This site on a host attachment protein from Alphaproteobacteria poses a problem of mixed chemistry. Its helices and loops set basic and acidic side chains beside small patches of proline, leucine and glycine. A binder has to complement the charges and cover the nonpolar patches without burying polar groups that have no partner.

Target sequence: MKPVRTLVLIANEREARILENAGVGKGLAELSSLDASAINSEAIEYADTPGRSRAAPGTARHGFEPPTSERRQARDAFAAHVLDALHAQAAKGGHERLILAAPPKMLGELRGGLGQLADKVTGSLDKDIVKVPARDLPRHFEAIAAF

Starting binder, an 80-residue miniprotein: QDELDRLLQDPDFRRFLRETYGINPRNYTRAQLNQDLRWAMAKDLDFDDDDEYRRRISQVTDDQLVAYLRRRFREWLRRR

Predicted complex (target, then binder):
Amino acid sequence: MKPVRTLVLIANEREARILENAGVGKGLAELSSLDASAINSEAIEYADTPGRSRAAPGTARHGFEPPTSERRQARDAFAAHVLDALHAQAAKGGHERLILAAPPKMLGELRGGLGQLADKVTGSLDKDIVKVPARDLPRHFEAIAAF
Amino acid sequence: QDELDRLLQDPDFRRFLRETYGINPRNYTRAQLNQDLRWAMAKDLDFDDDDEYRRRISQVTDDQLVAYLRRRFREWLRRR
Repeated sequence: MKPVRTLVLIANEREARILENAGVGKGLAELSSLDASAINSEAIEYADTPGRSRAAPGTARHGFEPPTSERRQARDAFAAHVLDALHAQAAKGGHERLILAAPPKMLGELRGGLGQLADKVTGSLDKDIVKVPARDLPRHFEAIAAF
Repeated sequence: QDELDRLLQDPDFRRFLRETYGINPRNYTRAQLNQDLRWAMAKDLDFDDDDEYRRRISQVTDDQLVAYLRRRFREWLRRR
């Protein structure tokens, strides 16, 4: 009987980690990590290049702090980037399960973009555990998976 | 409880959950499904405060969750 291999996505609105478990008791090994600051920097440069509407005098003064819709747009952009990375890892194959951990709003955005990966999801956690060291992660998942 | 079981037998309802919330109910125990469906509602709720979301979701009964899902399912059916 082959061990069940699990892909684990842990995210909040600023960071994400993609890990794998190769079988019961094998723990979690990190495959990749992502940071929203890289995405925000690319989005800012792209937006400034094509139109410069945010850089124009007066338009830059509409809100020195981003409005709620801009924070939502940044969250949704990062979730899409995380999903692209997750799909890329899943396309390499070999994982029968997917498990997610994220705060509720981010978790909802990630779930909505899973596409065919939804068939592999066997559980999720409503937790921001991005900063938890990999050796401590298995106990956070113990109710839904044995790592 | 019985109402969710009947809905889950409907292949359109299962497709609705999969497409809208990324949930394939065949992968879950009933307890896990009830919990994950509550968290999936966060996609539909218009707030950014996770603590407020958790408080409100903790007050939702199983019957209220099912009623919510039936309404969203009927809306989904009208749009396809």

All structures and outcomes here are computed predictions, and real binding may differ. Each mutant is made from the running best and compared with it. Substitutions are always in the binder, and residues numbered above 100 always belong to the target.

Is the Q32R, W39I, R54M mutant expected to keep, gain or lose binding?

Result: It is likely to lose binding, and the starting design stays. In helix 3, Gln32 only grazes the target, but Trp39 covers Leu107 and Asp126. Arg54 in helix 4 forms a salt bridge and a hydrogen bond with Asp126, which methionine cannot reproduce. The mutant has no reliable pose, so its new contacts are unknown.

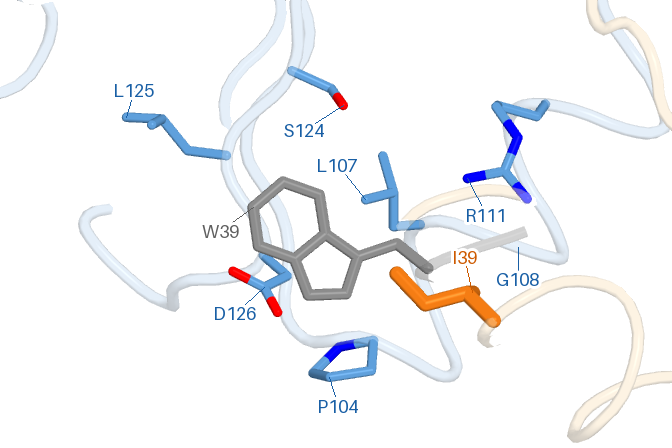
W39I near target Leu107 and Asp126, with the old side chain gray, the new one orange and target residues blue. Dashes in these pictures mark polar contacts in a single prediction; some don't hold up in repeat predictions, and the text doesn't count them.

Would D36Q, A42K and D50F be a step backward?

Result: Yes, predicted binding worsens greatly. Asp36 in helix 3 pairs with target Arg111 and hydrogen-bonds to Ser124, and glutamine gives up its charge. Ala42 and Asp50 both lie against Pro104, where larger side chains may not fit. No dependable complex emerges to separate these explanations.

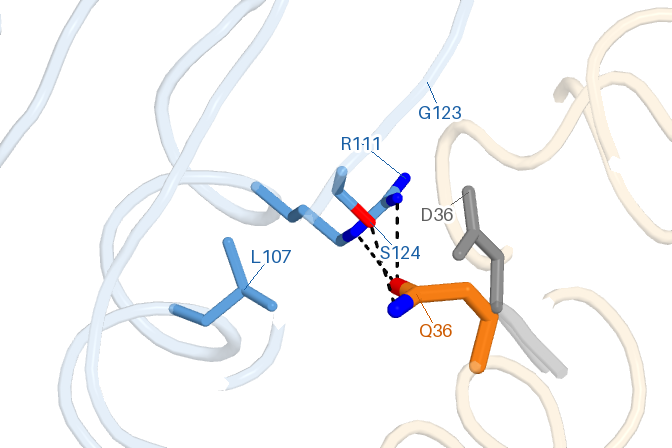
D36Q beside target Arg111 and Ser124.

Are Y28M, D36E and K43Y a help, a hindrance or neither?

Result: A large hindrance, as modelled, with the placement left uncertain. Methionine removes the hydrogen bond from loop residue Tyr28 to target Arg111. Glutamate keeps the charge at 36 but reaches farther. Tyrosine puts a ring where Lys43, in helix 3, rests against Gly108 and Gly112. Any of these could matter.

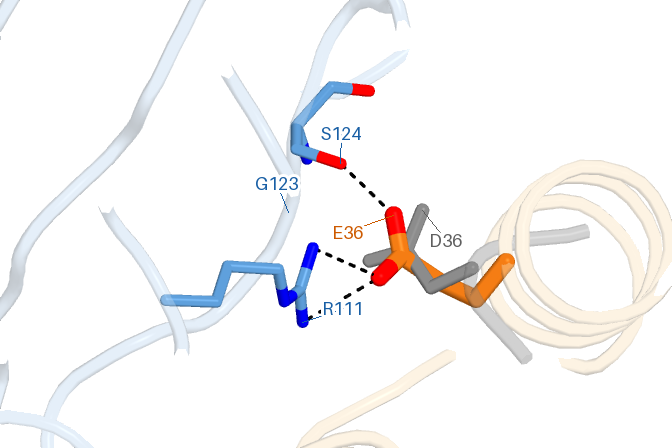
D36E with target Arg111, Gly123 and Ser124.

Should E19T, T20Y and Y53S keep, gain or lose binding?

Result: A loss is predicted. Glu19 and Thr20 in helix 2 have little to do with the target, whereas Tyr53 in helix 4 covers Pro104. Aromatic rings sit well against proline, so shrinking to serine is a plausible cause, though the mutant gives no trustworthy pose.

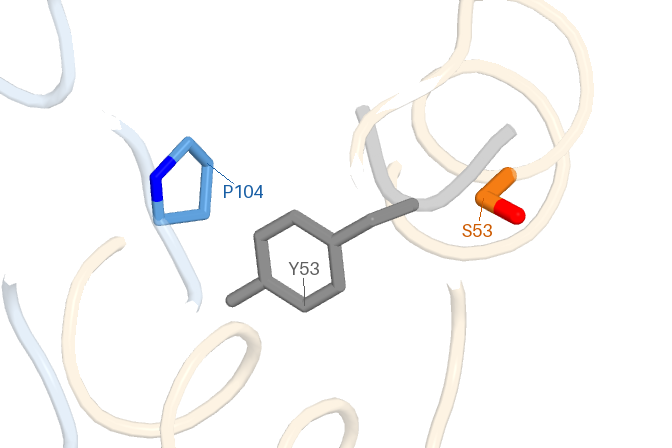
Y53S next to target Pro104.

Would Y28F, K43E and D50S set this binder back?

Result: Yes, predicted binding is far worse. Phenylalanine lacks the hydroxyl that Tyr28 offers target Arg111, and serine shortens the side chain touching Pro104. K43E brings a negative charge near Glu109, which may repel it. The model cannot place this mutant with confidence.

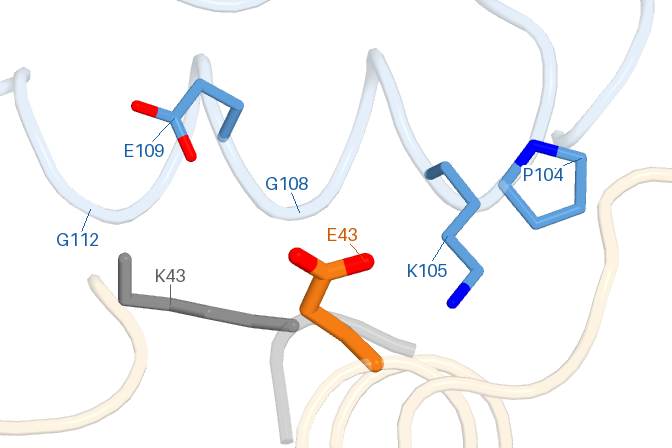
K43E near target Gly108, Glu109 and Gly112.

What is the verdict on R18V, K43M and L45K: help, hindrance or neither?

Result: A predicted hindrance, with no settled pose. Valine removes the salt bridge between Arg18, in helix 2, and target Asp119, while methionine neutralizes position 43. Leu45 bonds to Lys105 through its backbone, which lysine could still do, but the added charge may be unwelcome there.

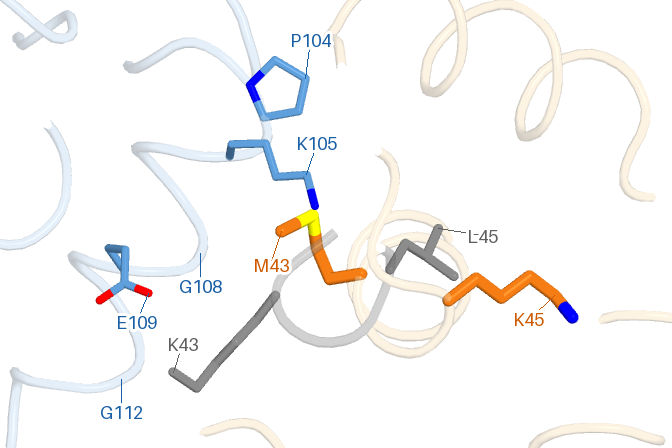
K43M and L45K near target Lys105, Gly108 and Glu109.

Is the Y28L, W39V, D48E mutant expected to keep, gain or lose binding?

Result: It is likely to gain binding, and all three substitutions enter the running best. Leu28 still touches target Thr122 but drops the hydrogen bond to Arg111. Val39 keeps Leu107 and releases Asp126, while Glu48, like the aspartate before it, just brushes Lys105.

Elsewhere, binder Gln35 gains hydrogen bonds to Ser124 and Lys43 meets Glu109, though Asn27 loses touch with Val121 and Thr122. Smaller side chains may let helix 3 seat better, but no single substitution can take the credit.

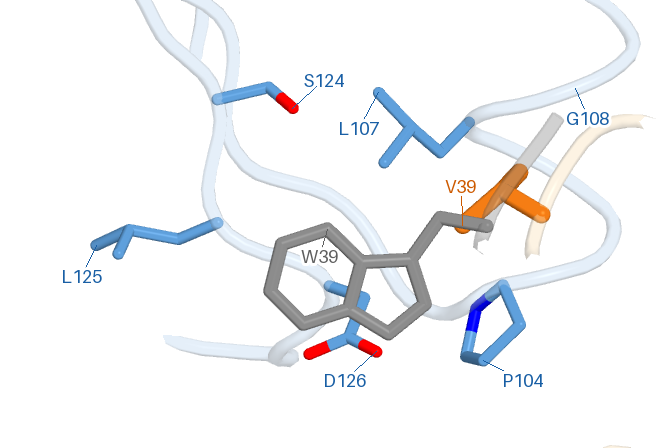
W39V with target Leu107, Ser124 and Asp126.

Would L28K, D46L and R54E be a step backward?

Result: Yes, a long one in the prediction. Lysine puts a charge where Leu28 meets target Thr122. Leucine erases the salt bridges from loop residue Asp46 to target Arg72 and Lys105, and Glu54 would face the like-charged Asp126. These mismatches may explain why no convincing pose appears.

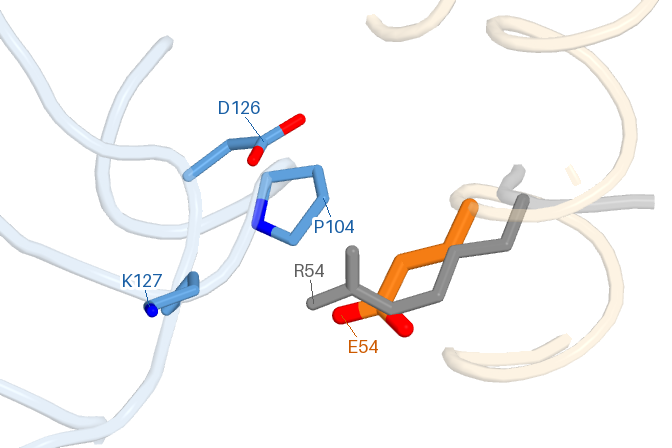
R54E near target Pro104, Asp126 and Lys127, with the mutant laid onto the earlier design's pose.

Is I23V a help, a hindrance or neither?

Result: Neither, really, in the model, so isoleucine stays. Both side chains lie against target Arg111 from the loop after helix 2. The extra carbon of isoleucine apparently adds little to this contact.

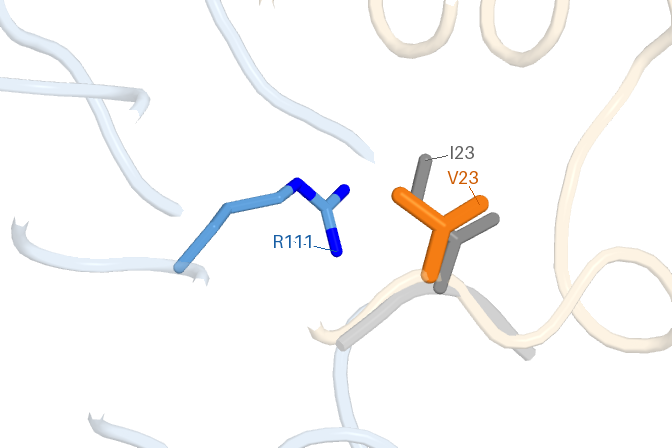
I23V beside target Arg111.

Should Y21W, D36E and R54N keep, gain or lose binding?

Result: A large loss is expected, and the pose is unresolved. Tryptophan enlarges Tyr21, a helix 2 residue that skims target Arg111 and Gly112. Asparagine cannot keep the salt bridge of Arg54 with Asp126. D36E again accompanies a decline, hinting that reach toward Arg111 and Ser124 matters as well as charge.

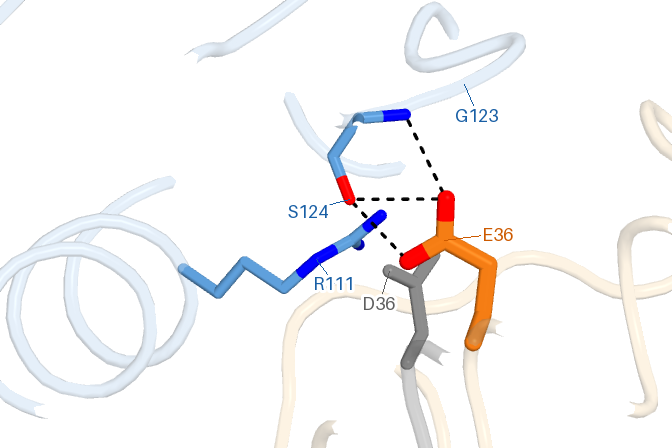
D36E facing target Arg111 and Ser124.

Would R18L, G22D and Y53E move the design backward?

Result: Yes, computed binding falls sharply. Leucine forfeits the salt bridge to target Asp119, and glutamate replaces the ring against Pro104. Gly22 bonds to Arg111 through its backbone, and aspartate could distort that loop. Without a credible pose, these remain inferences.

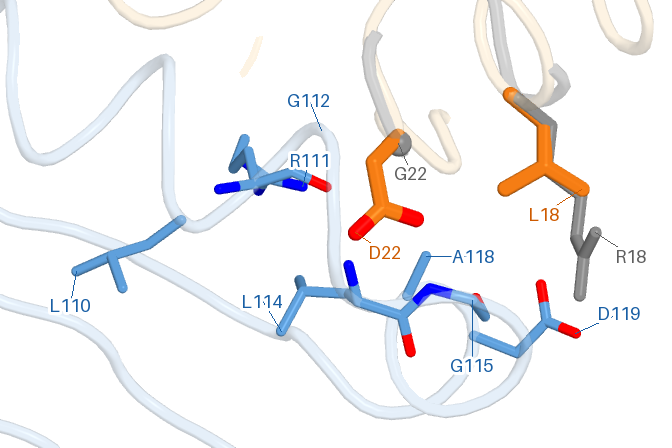
G22D and R18L near target Arg111 and Asp119, with the mutant laid onto the earlier design's pose.

How should I23Q be judged: help, hindrance or neither?

Result: A large predicted hindrance. Gln23 keeps the contact with target Arg111 and even adds a hydrogen bond. Binder Val39, Leu45 and Glu48 also gain contacts, but Gln35 loses Ser124 and Lys43 loses Glu109. Since valine is tolerated, position 23 seems to prefer a branched nonpolar side chain. A new hydrogen bond need not repay the cost of rearranging an interface.

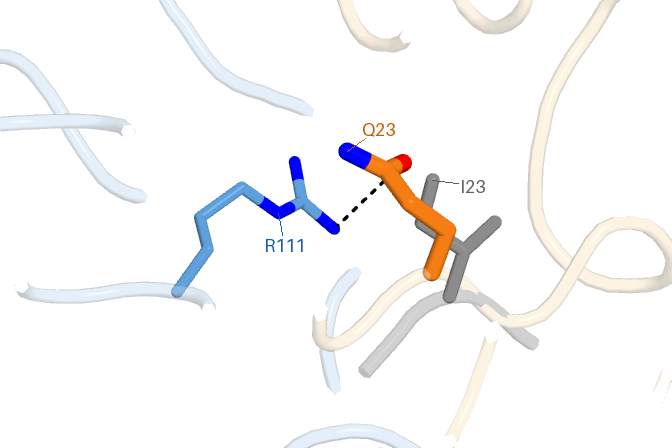
I23Q beside target Arg111.

Is the I23V, K43E, D46K mutant expected to keep, gain or lose binding?

Result: It is likely to lose a great deal, and its position on the target is uncertain. I23V alone is neutral, so suspicion falls on the charge reversals. Glu43 would confront target Glu109, and Lys46 would confront target Arg72 and Lys105.

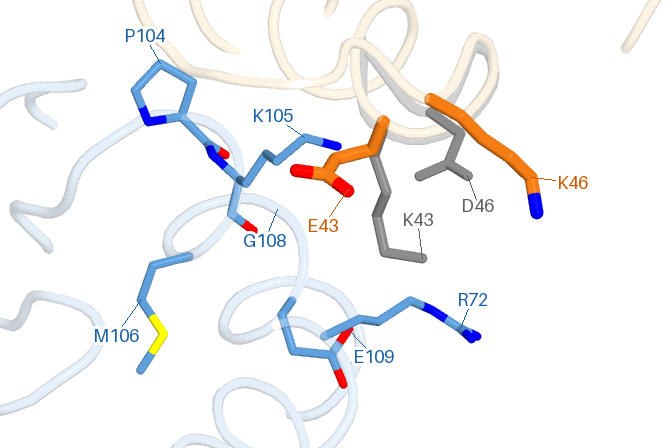
K43E and D46K among target Arg72, Lys105 and Glu109.

Would F47I be a step backward?

Result: No, it is a large predicted step forward and joins the running best. Phe47, in the loop between helices 3 and 4, makes a backbone hydrogen bond to target Lys105, whereas Ile47 only grazes it. Binder Asp50 and Arg54 also lose contacts around Pro104. The contacts do not explain the gain; perhaps isoleucine suits the loop's own shape better.

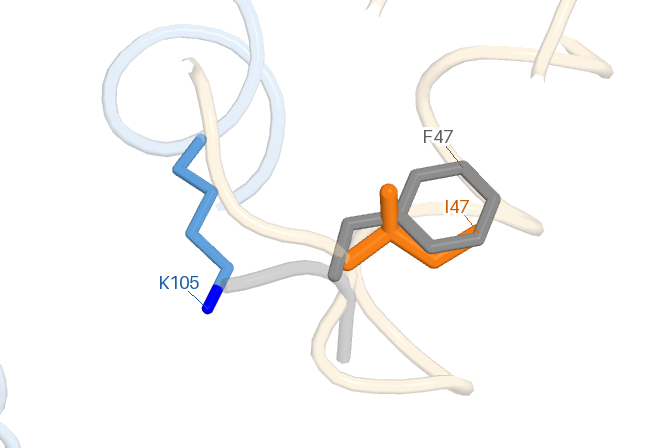
F47I next to target Lys105.

Are R54F, Q59K and T61S a help, a hindrance or neither?

Result: A predicted help, and all three are carried forward. Phe54 trades the salt bridge and hydrogen bond with target Asp126 for close contact with Pro104 and Asp126. Positions 59 and 61 make no lasting target contact before or after.

Binder Asp50 regains Pro104 and the Lys105 backbone, and Glu48 meets target Arg72, while Val39 loses contact with Pro104 and Lys43 no longer rests against Glu109. The new ring is the likeliest contributor, though it is never tested alone. Position 54 evidently can do without a positive charge.

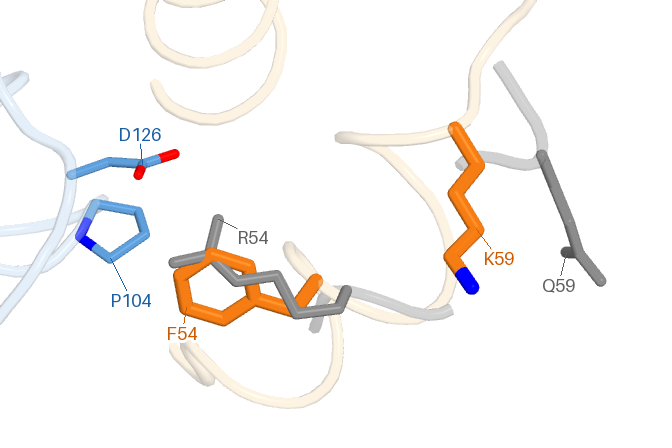
R54F and Q59K, shown with target Pro104 and Asp126.

Should D36W, V39Y and D50I keep, gain or lose binding?

Result: A large loss is predicted. The old residues engage target Arg111, Ser124, Leu107, Pro104 and Lys105, while none of the replacements holds a stable contact. The binder shifts, and its Arg18, Ile23 and Asn24 lose their partners too. Added bulk and lost charge probably spoil the fit.

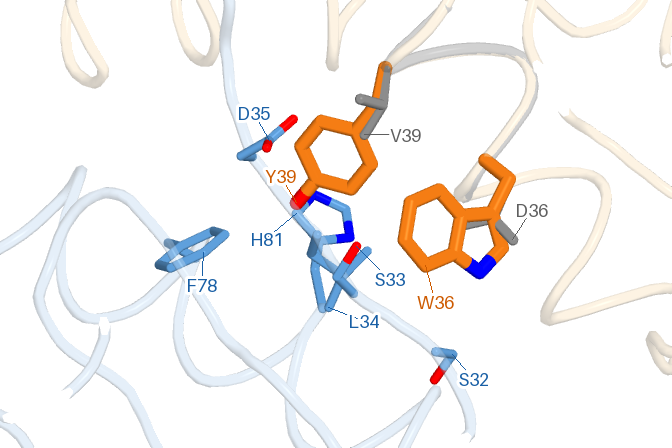
D36W and V39Y near target Ser32, Leu34, Phe78 and His81, with the old binder laid onto the new pose.

The best design overall carries Y28L, W39V, F47I, D48E, R54F, Q59K and T61S. It is predicted to bind far better than the start, with a confidently modelled interface.

Final sequence: QDELDRLLQDPDFRRFLRETYGINPRNLTRAQLNQDLRVAMAKDLDIEDDDEYFRRISKVSDDQLVAYLRRRFREWLRRR

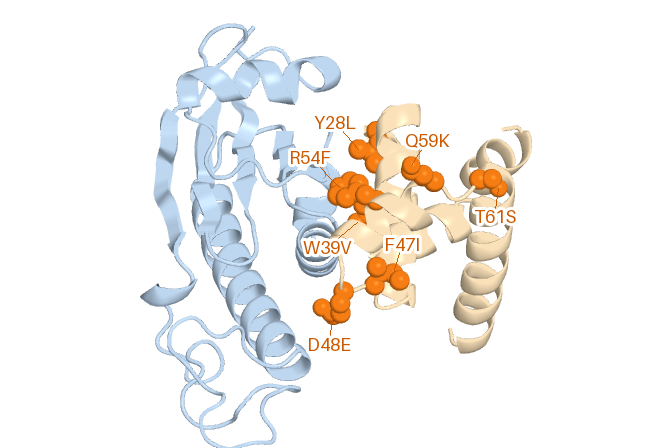
The whole final complex, with the target pale blue, the binder pale orange and side chains that differ from the start as orange spheres.

The predictions favor a binder that matches this target's charges patch by patch. Binder Arg18 and Asn24 engage Asp119, Asp36 pairs with Arg111 and joins Gln35 at Ser124, and Lys43 forms a salt bridge with Glu109. The acidic loop residues Asp46 and Glu48 meet target Arg72 and Lys105, with Glu48 also reaching target Arg75.

Between these charges, the predictions favor modest nonpolar side chains: isoleucine or valine at 23 against Arg111, Leu28 against Thr122 and Val39 against Leu107. Aromatic rings at 53 and 54 cover Pro104 alongside Asp50, and isoleucine is preferred to phenylalanine at 47.

The clearest thing to avoid is glutamine at 23. Charge reversals at 43 and 46, replacements for Arg18, Asp36 or Tyr53, and added bulk in helix 3 also look unfavorable, although that evidence comes only from combined substitutions.